# Reading a nanobody interface with a single-stranded DNA-binding protein

The starting design is a nanobody with no reliably predicted placement on its target, the single-stranded DNA-binding protein, mitochondrial-like isoform X1, from Comatulida. All structures and outcomes here are computed, and none has been checked by experiment.

Target, possibly one domain of the protein: MLRRSLIWVVAQRWMSSEPTRVEKSVNKVVLIGRIGREPEMRGSQENPCTAFPLATSENFKDKTGEYQQKTQWHRIVIFRPWLKDTVYTYAKKGSRIYLEGKIEYGQYTDDDGNTNFTTSVVADDVIFLDHRSGWTYWLE

Starting nanobody: QVQLVESGGGLVRTGGSLRLSCAASGSDARFYVYKWYRQAPGLQREWIATIFPNGKTEYASSVEGRFTGSRENEETVYLYLNNLEPEDTAVYYCEVLNLLTEEPYWGQGTQVTVSS

Predicted starting complex, target first:
């Protein structure tokens, strides 16, 4: 299962239309978190991407007054050629990264014929924050 | 500048095998991604394999199971072409992508001809 339908559907939407000049809008996501699984190469041969889940965590006070930790998982995809290859090569499970990108919505039909809706962050920049697990200073 | 040398092409019968090599020298070799492409006459250039600095490999579906890439060291990769068919006849190119500098380099290509 090297190529997941989710990534294919997201890539298809990116390729479906030519942008025109429109009213200004902003679609920006900034995250710092930890990579939850080894990044994978996904997508079509014409539009490959690197994909991985990213965890962010926060504390909150529950209804009983106790502090709890809530972890949220974000679907990250990277299409930019140099960035996708760098992240695919050097990022590992547990790598701490900063990223900037945009939120994208997609859908796919699974093997059972069900429509599934997806949310992804398409990353435009990634900075490794943990020097031992990512892009390193070994040239130093 | 990166010095890039491809070799290993030639004439082979259907069902035969070849080993292509791509050697790229440079001080940044540990950051090199090696990508293999082929181009048959009258067709668009087709990506077929990628060999990453950490040894991971990816293959086009058209060659998966028959072609195997390996990294001999930072400066040399091989592409093993097995069970060749006439449709595999093409010029095979090596591209080196330097992830540190974001600079690509291309080889001159090596001819592979598969006879029936």
């Amino acid at each position: 299962m090297l190529r997941r339908s989710l990534i294919w559907v997201v890539a298809q939407r990116w390729m479906s239309s030519e942008p025109t000049r429109v009213e200004k809008s902003v679609n920006k996501v900034v995250l710092i978190g930890r990579i939850g699984r080894e990044p994978e190469m996904r997508g079509s041969q014409e539009n490959p991407c690197t994909a991985f889940p990213l965890a962010t965590s926060e504390n909150f006070k529950d209804k009983t007054g106790e502090y709890q930790q809530k972890t949220q998982w974000h679907r990250i995809v990277i299409f930019r050629p140099w960035l996708k290859d760098t992240v695919y090569t050097y990022a590992k499970k547990g790598s701490r990264i900063y990223l900037e990108g945009k939120i994208e919505y997609g859908q796919y039909t699974d093997d059972d014929g069900n429509t599934n809706f997806t949310t992804s962050v398409v990353a435009d920049d990634v900075i490794f924050l943990d020097h031992r697990s990512g892009w390193t200073y070994w040239l130093e | 500048q990166v010095q890039l040398v491809e070799s290993g092409g030639g004439l082979v019968r259907t069902g035969g095998s070849l080993r292509l090599s791509c050697a790229a020298s440079g001080s940044d070799a540990r950051f090199y991604v090696y990508k293999w492409y082929r181009q048959a006459p009258g067709l668009q250039r087709e990506w077929i394999a990628t060999i990453f600095p950490n040894g991971k490999t990816e293959y086009a579906s058209s060659v998966e199971g028959r072609f195997t890439g390996s990294r001999e060291n930072e400066e040399t990769v091989y592409l093993y072409l097995n069970n060749l068919e006439p449709e595999d006849t093409a010029v095979y190119y090596c591209e080196v992508l330097n992830l540190l500098t974001e600079e690509p380099y291309w080889g001159q290509g090596t001819q592979v001809t598969v006879s029936s």

Numbering runs sequentially along each chain rather than by an antibody scheme. Residues belong to the nanobody unless marked as the target's.

## The CDR2 loop

Q: K56, in CDR2, has no dependable contacts in the starting model. What does K56R do?

A: Predicted binding is improved, and this becomes the best design so far. R56 forms a salt bridge with target E38, hydrogen-bonds to the backbone of target P39 and rests against target Y88. Lysine is also positive, so the gain probably comes from arginine's flat guanidinium group, which can engage several partners at once.

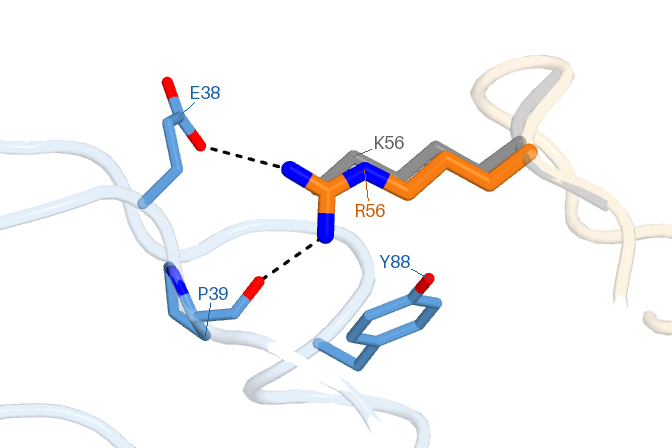
K56R beside target E38, P39 and Y88, with the old side chain gray, the new one orange and target residues blue. Each close-up shows one of several predicted models, with close polar atoms joined by dashes; only those that persist from model to model count as bonds in the text.

Q: R56 now links target E38, P39 and Y88. How does R56Q compare?

A: It is far inferior by the score, and its placement becomes uncertain. Shorter, neutral glutamine cannot form the salt bridge, which may explain the loss.

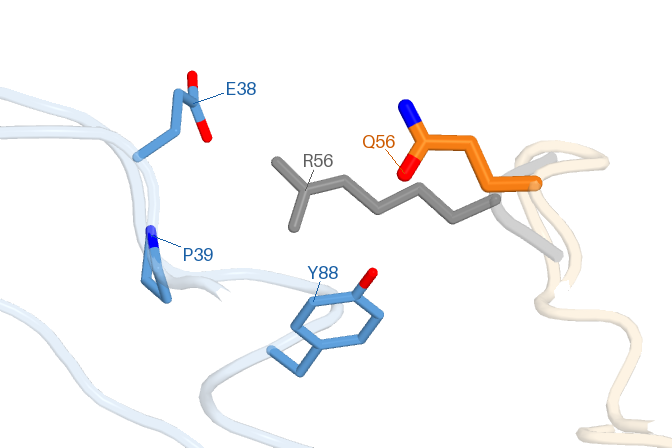
R56Q overlaid on the earlier pose, with target E38, P39 and Y88.

Q: P53 lies against target T89. What follows from P53K?

A: The predicted effect is strongly negative, with no trustworthy docking. Proline may hold CDR2 in a shape that flexible lysine does not maintain.

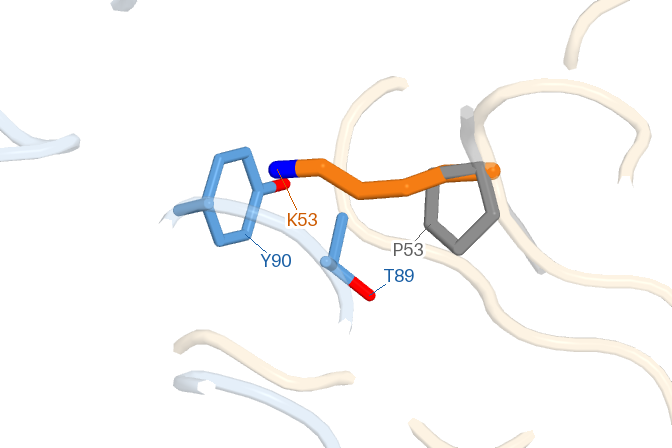
P53K overlaid on the earlier pose, with target T89 and Y90.

## CDR2 and CDR3 together

Q: Alongside R56's salt bridge, L100 contacts target L139 and E102 contacts target W82. How does R56F/L100W/E102M fare?

A: Predicted binding is greatly reduced, and the complex is no longer well defined. Phenylalanine cannot reproduce arginine's polar bonds, but any of the substitutions could contribute.

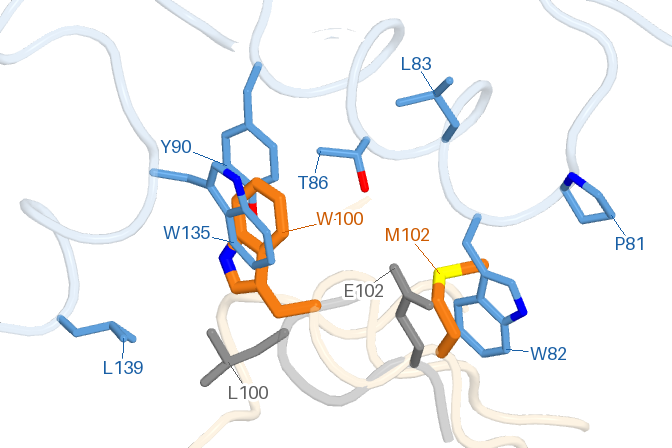
L100W/E102M overlaid on the earlier pose, with target residues including W82, W135 and L139.

Q: R56Q/N98G/L100F changes the partners of target E38 and L139, plus N98, which grazes target W82. What happens?

A: This candidate is far inferior by the score and lacks a settled placement. R56Q was damaging alone, and the added substitutions do not rescue it.

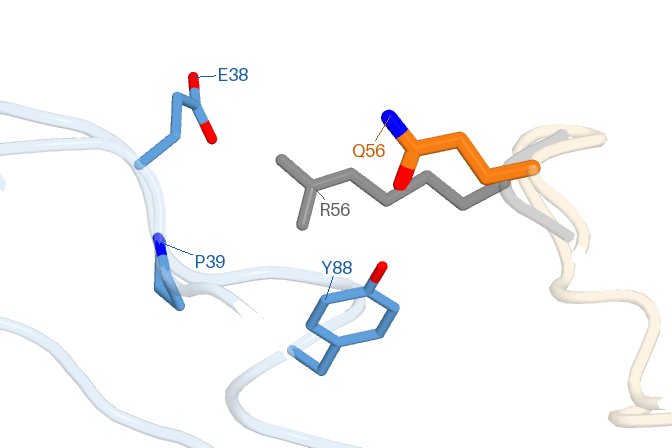
R56Q overlaid on the earlier pose, near target E38, P39 and Y88.

Q: E103, in CDR3, only brushes target W82. What is the effect of E103T?

A: The predicted effect is positive, so T103 joins R56 in the best design so far. Threonine makes similarly faint contact with target W82, so the contacts do not explain the gain.

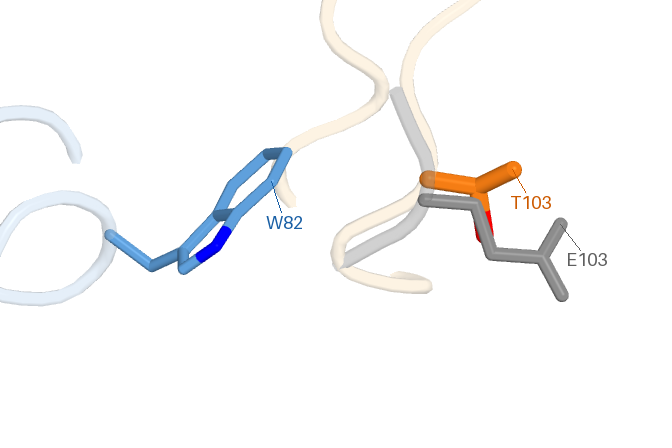
E103T beside target W82.

Q: R56 now also hydrogen-bonds to target Y88, while L97 and E102 lie against target W82. What does R56N/L97W/E102F do?

A: Predicted binding is sharply reduced, leaving no dependable arrangement. The missing salt bridge and crowding around target W82 are both plausible causes.

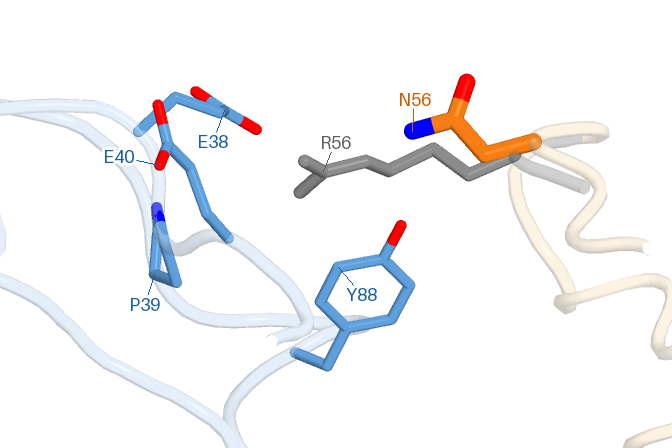
R56N overlaid on the earlier pose, with target E38, P39, E40 and Y88.

Q: What about E102M alone, at that contact with target W82?

A: The predicted effect is strongly negative, and the nanobody cannot be placed with confidence. A hydrophobic residue is not automatically a better neighbour for tryptophan. Glutamate's charge or compatibility with water may matter here.

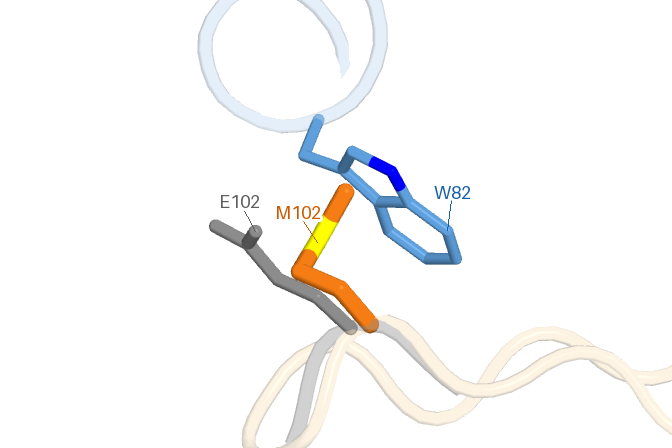
E102M overlaid on the earlier pose, with target W82.

Q: N54 hydrogen-bonds to the backbone of target T89, E58 touches target M41 and hydrogen-bonds to target Y88, and E102 meets target W82. How does N54Q/E58Q/E102W compare?

A: By the score it is far inferior, with no clear binding geometry. A longer amide at 54 might miss the backbone, and a large ring might not suit 102, but the effects cannot be separated.

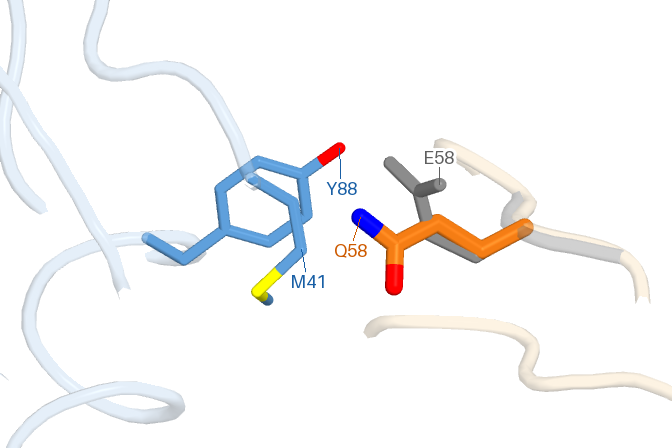
E58Q overlaid on the earlier pose, with target M41 and Y88.

Q: N54 both leans on target T89 and bonds to its backbone. What does N54T do?

A: Predicted binding is reduced. T54 still touches target T89 but loses the hydrogen bond, probably because its hydroxyl lacks the amide's reach. Elsewhere, the S61 backbone loses a hydrogen bond to target Q45, while L99 gains contact with target W135.

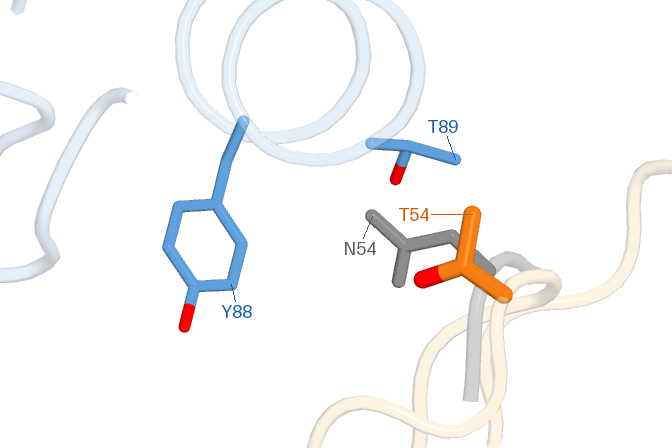
N54T beside target Y88 and T89.

## Around target W82 and D85

Q: E102 sits against the ring of target W82. What comes of E102F?

A: Predicted binding is greatly reduced, and no reliable complex emerges. Together with E102M, this suggests that a purely nonpolar side chain cannot stand in for glutamate here.

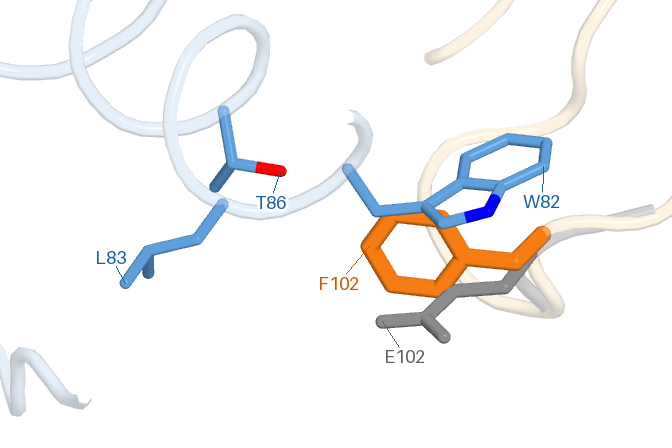
E102F overlaid on the earlier pose, with target W82, L83 and T86.

Q: E58 contacts target M41 and Y88, while L97 and P104 both meet target W82. How does E58V/L97G/P104N fare?

A: It is superior by the score, and all three substitutions are carried forward. V58 only skims target M41 and Y88, without the hydrogen bond. G97 hardly reaches target W82, while N104 stays against it.

Unchanged K35 gains a salt bridge with target D85. Trimming side chains may let that pair meet, though no single substitution can take the credit.

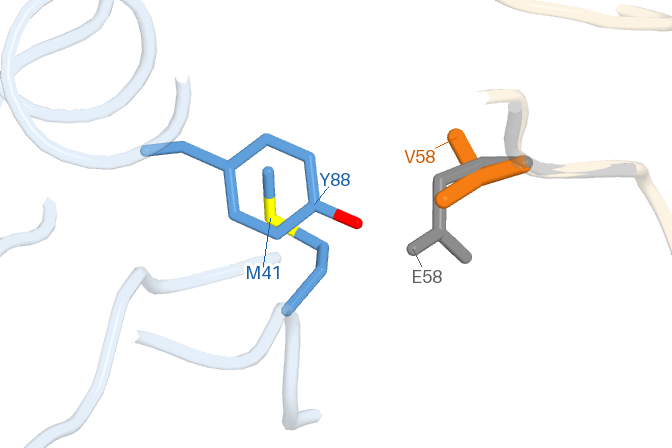
E58V beside target M41 and Y88.

Q: N104 now rests on target W82. What does N104Y do?

A: The predicted effect is strongly negative. Y104 makes only glancing contact with target P81, W82 and D85. L99 trades its packing against target W82 for a backbone hydrogen bond, and hydrogen bonds from R56 to target Y88 and from S61 to target Q45 are lost. The larger ring may shift the whole interface.

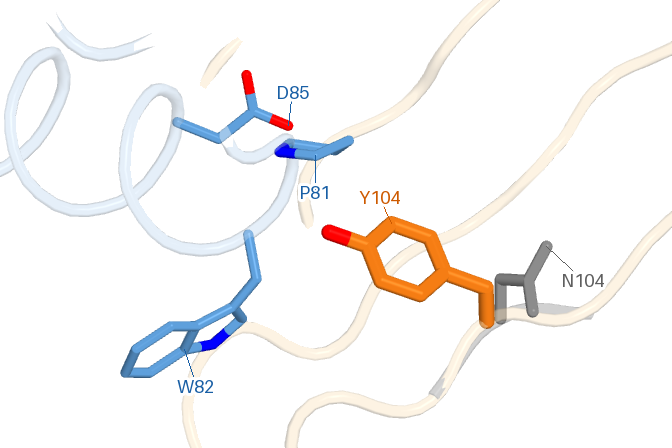
N104Y beside target P81, W82 and D85.

## CDR1 and its neighbouring loops

Q: F31 nestles against target Y90 and W135, G97 grazes target W82, and E102 lies against it. What follows from F31G/G97N/E102Y?

A: The candidate is inferior by the score. G31 only brushes target Y90 and W138. N97 and Y102 both contact target W82, while N104 loses its packing there.

N54 gains a hydrogen bond to the backbone of target Y88 as R56 loses one. L99 reaches target T89, and S61 loses a hydrogen bond to target Q45. Removing F31's aromatic packing is a plausible cost, but it is not tested alone.

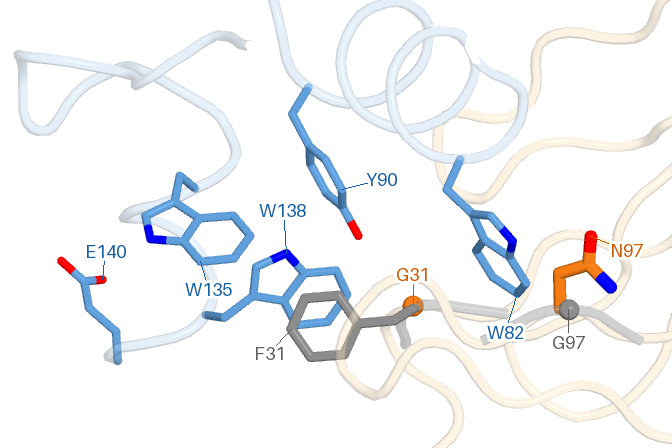
F31G/G97N with target W82, Y90, W135, W138 and E140.

Q: Y34, in CDR1, has no consistent contact with the target. How does Y34H compare?

A: Predicted binding is essentially unchanged, and the best design so far keeps Y34. Histidine finds no lasting partner either, which probably explains the similar result.

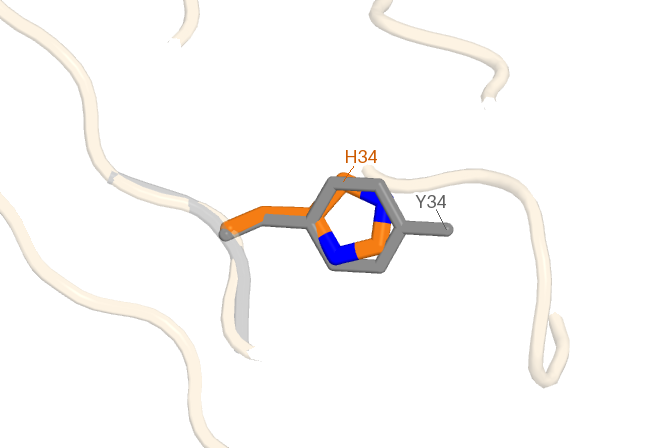
Y34H, with no target residue near enough to draw.

Q: R30 lightly touches target Y90, L139 and E140. F52 lies against target M41, D85 and Y88, and L99 against target W82 and D85. What does R30M/F52M/L99F do?

A: Predicted binding is greatly reduced, and the docking becomes uncertain. Losing the ring at 52 or adding bulk at 99 could spoil the fit, and a role for R30M cannot be excluded.

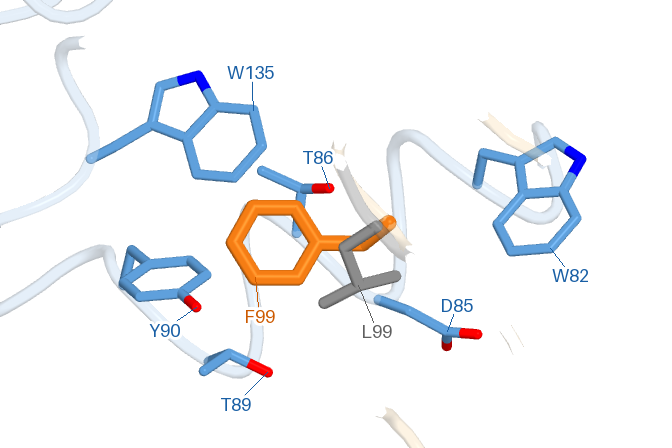
L99F overlaid on the earlier pose, with target residues including W82, D85 and T89.

## The whole interface

The best design overall carries K56R/E58V/L97G/E103T/P104N. It is far superior to the start by the score, and its interface is confidently predicted.

Final nanobody: QVQLVESGGGLVRTGGSLRLSCAASGSDARFYVYKWYRQAPGLQREWIATIFPNGRTVYASSVEGRFTGSRENEETVYLYLNNLEPEDTAVYYCEVGNLLTETNYWGQGTQVTVSS

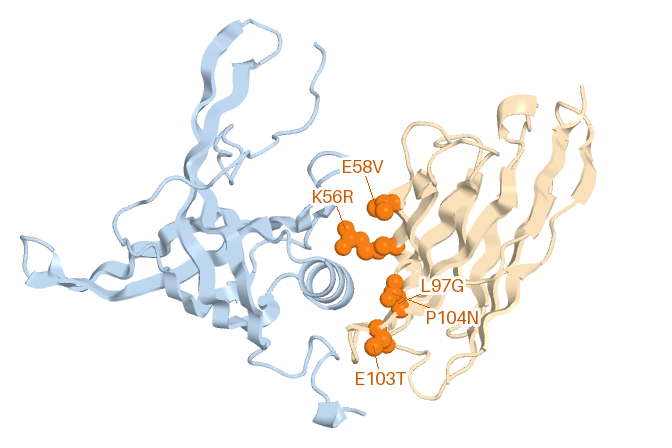
The final complex, with the target pale blue, the nanobody pale orange and side chains that differ from the start as orange spheres.

In CDR2, the predictions favor arginine at 56 to join target E38, P39 and Y88, with proline at 53 and a hydrogen-bonding asparagine at 54 against target T89. Near target W82, they favor glutamate at 102, threonine at 103 and a compact residue such as asparagine at 104. Single substitutions support each of these preferences.

The evidence elsewhere is less direct. V58, G97 and N104 are favored as a set, accompanied by the salt bridge from K35 to target D85. Aromatic F31 covers target Y90 and W135, and F52 covers target M41, D85 and Y88. Aliphatic L99 and L100 meet target W82 and W135 respectively, while framework W47 and S61 hold target Q45.

The predictions argue against replacing arginine at 56, even with lysine, and against lysine at 53, threonine at 54, methionine or phenylalanine at 102, and tyrosine at 104. Around target W82, they favor keeping the polar contacts over adding hydrophobic bulk.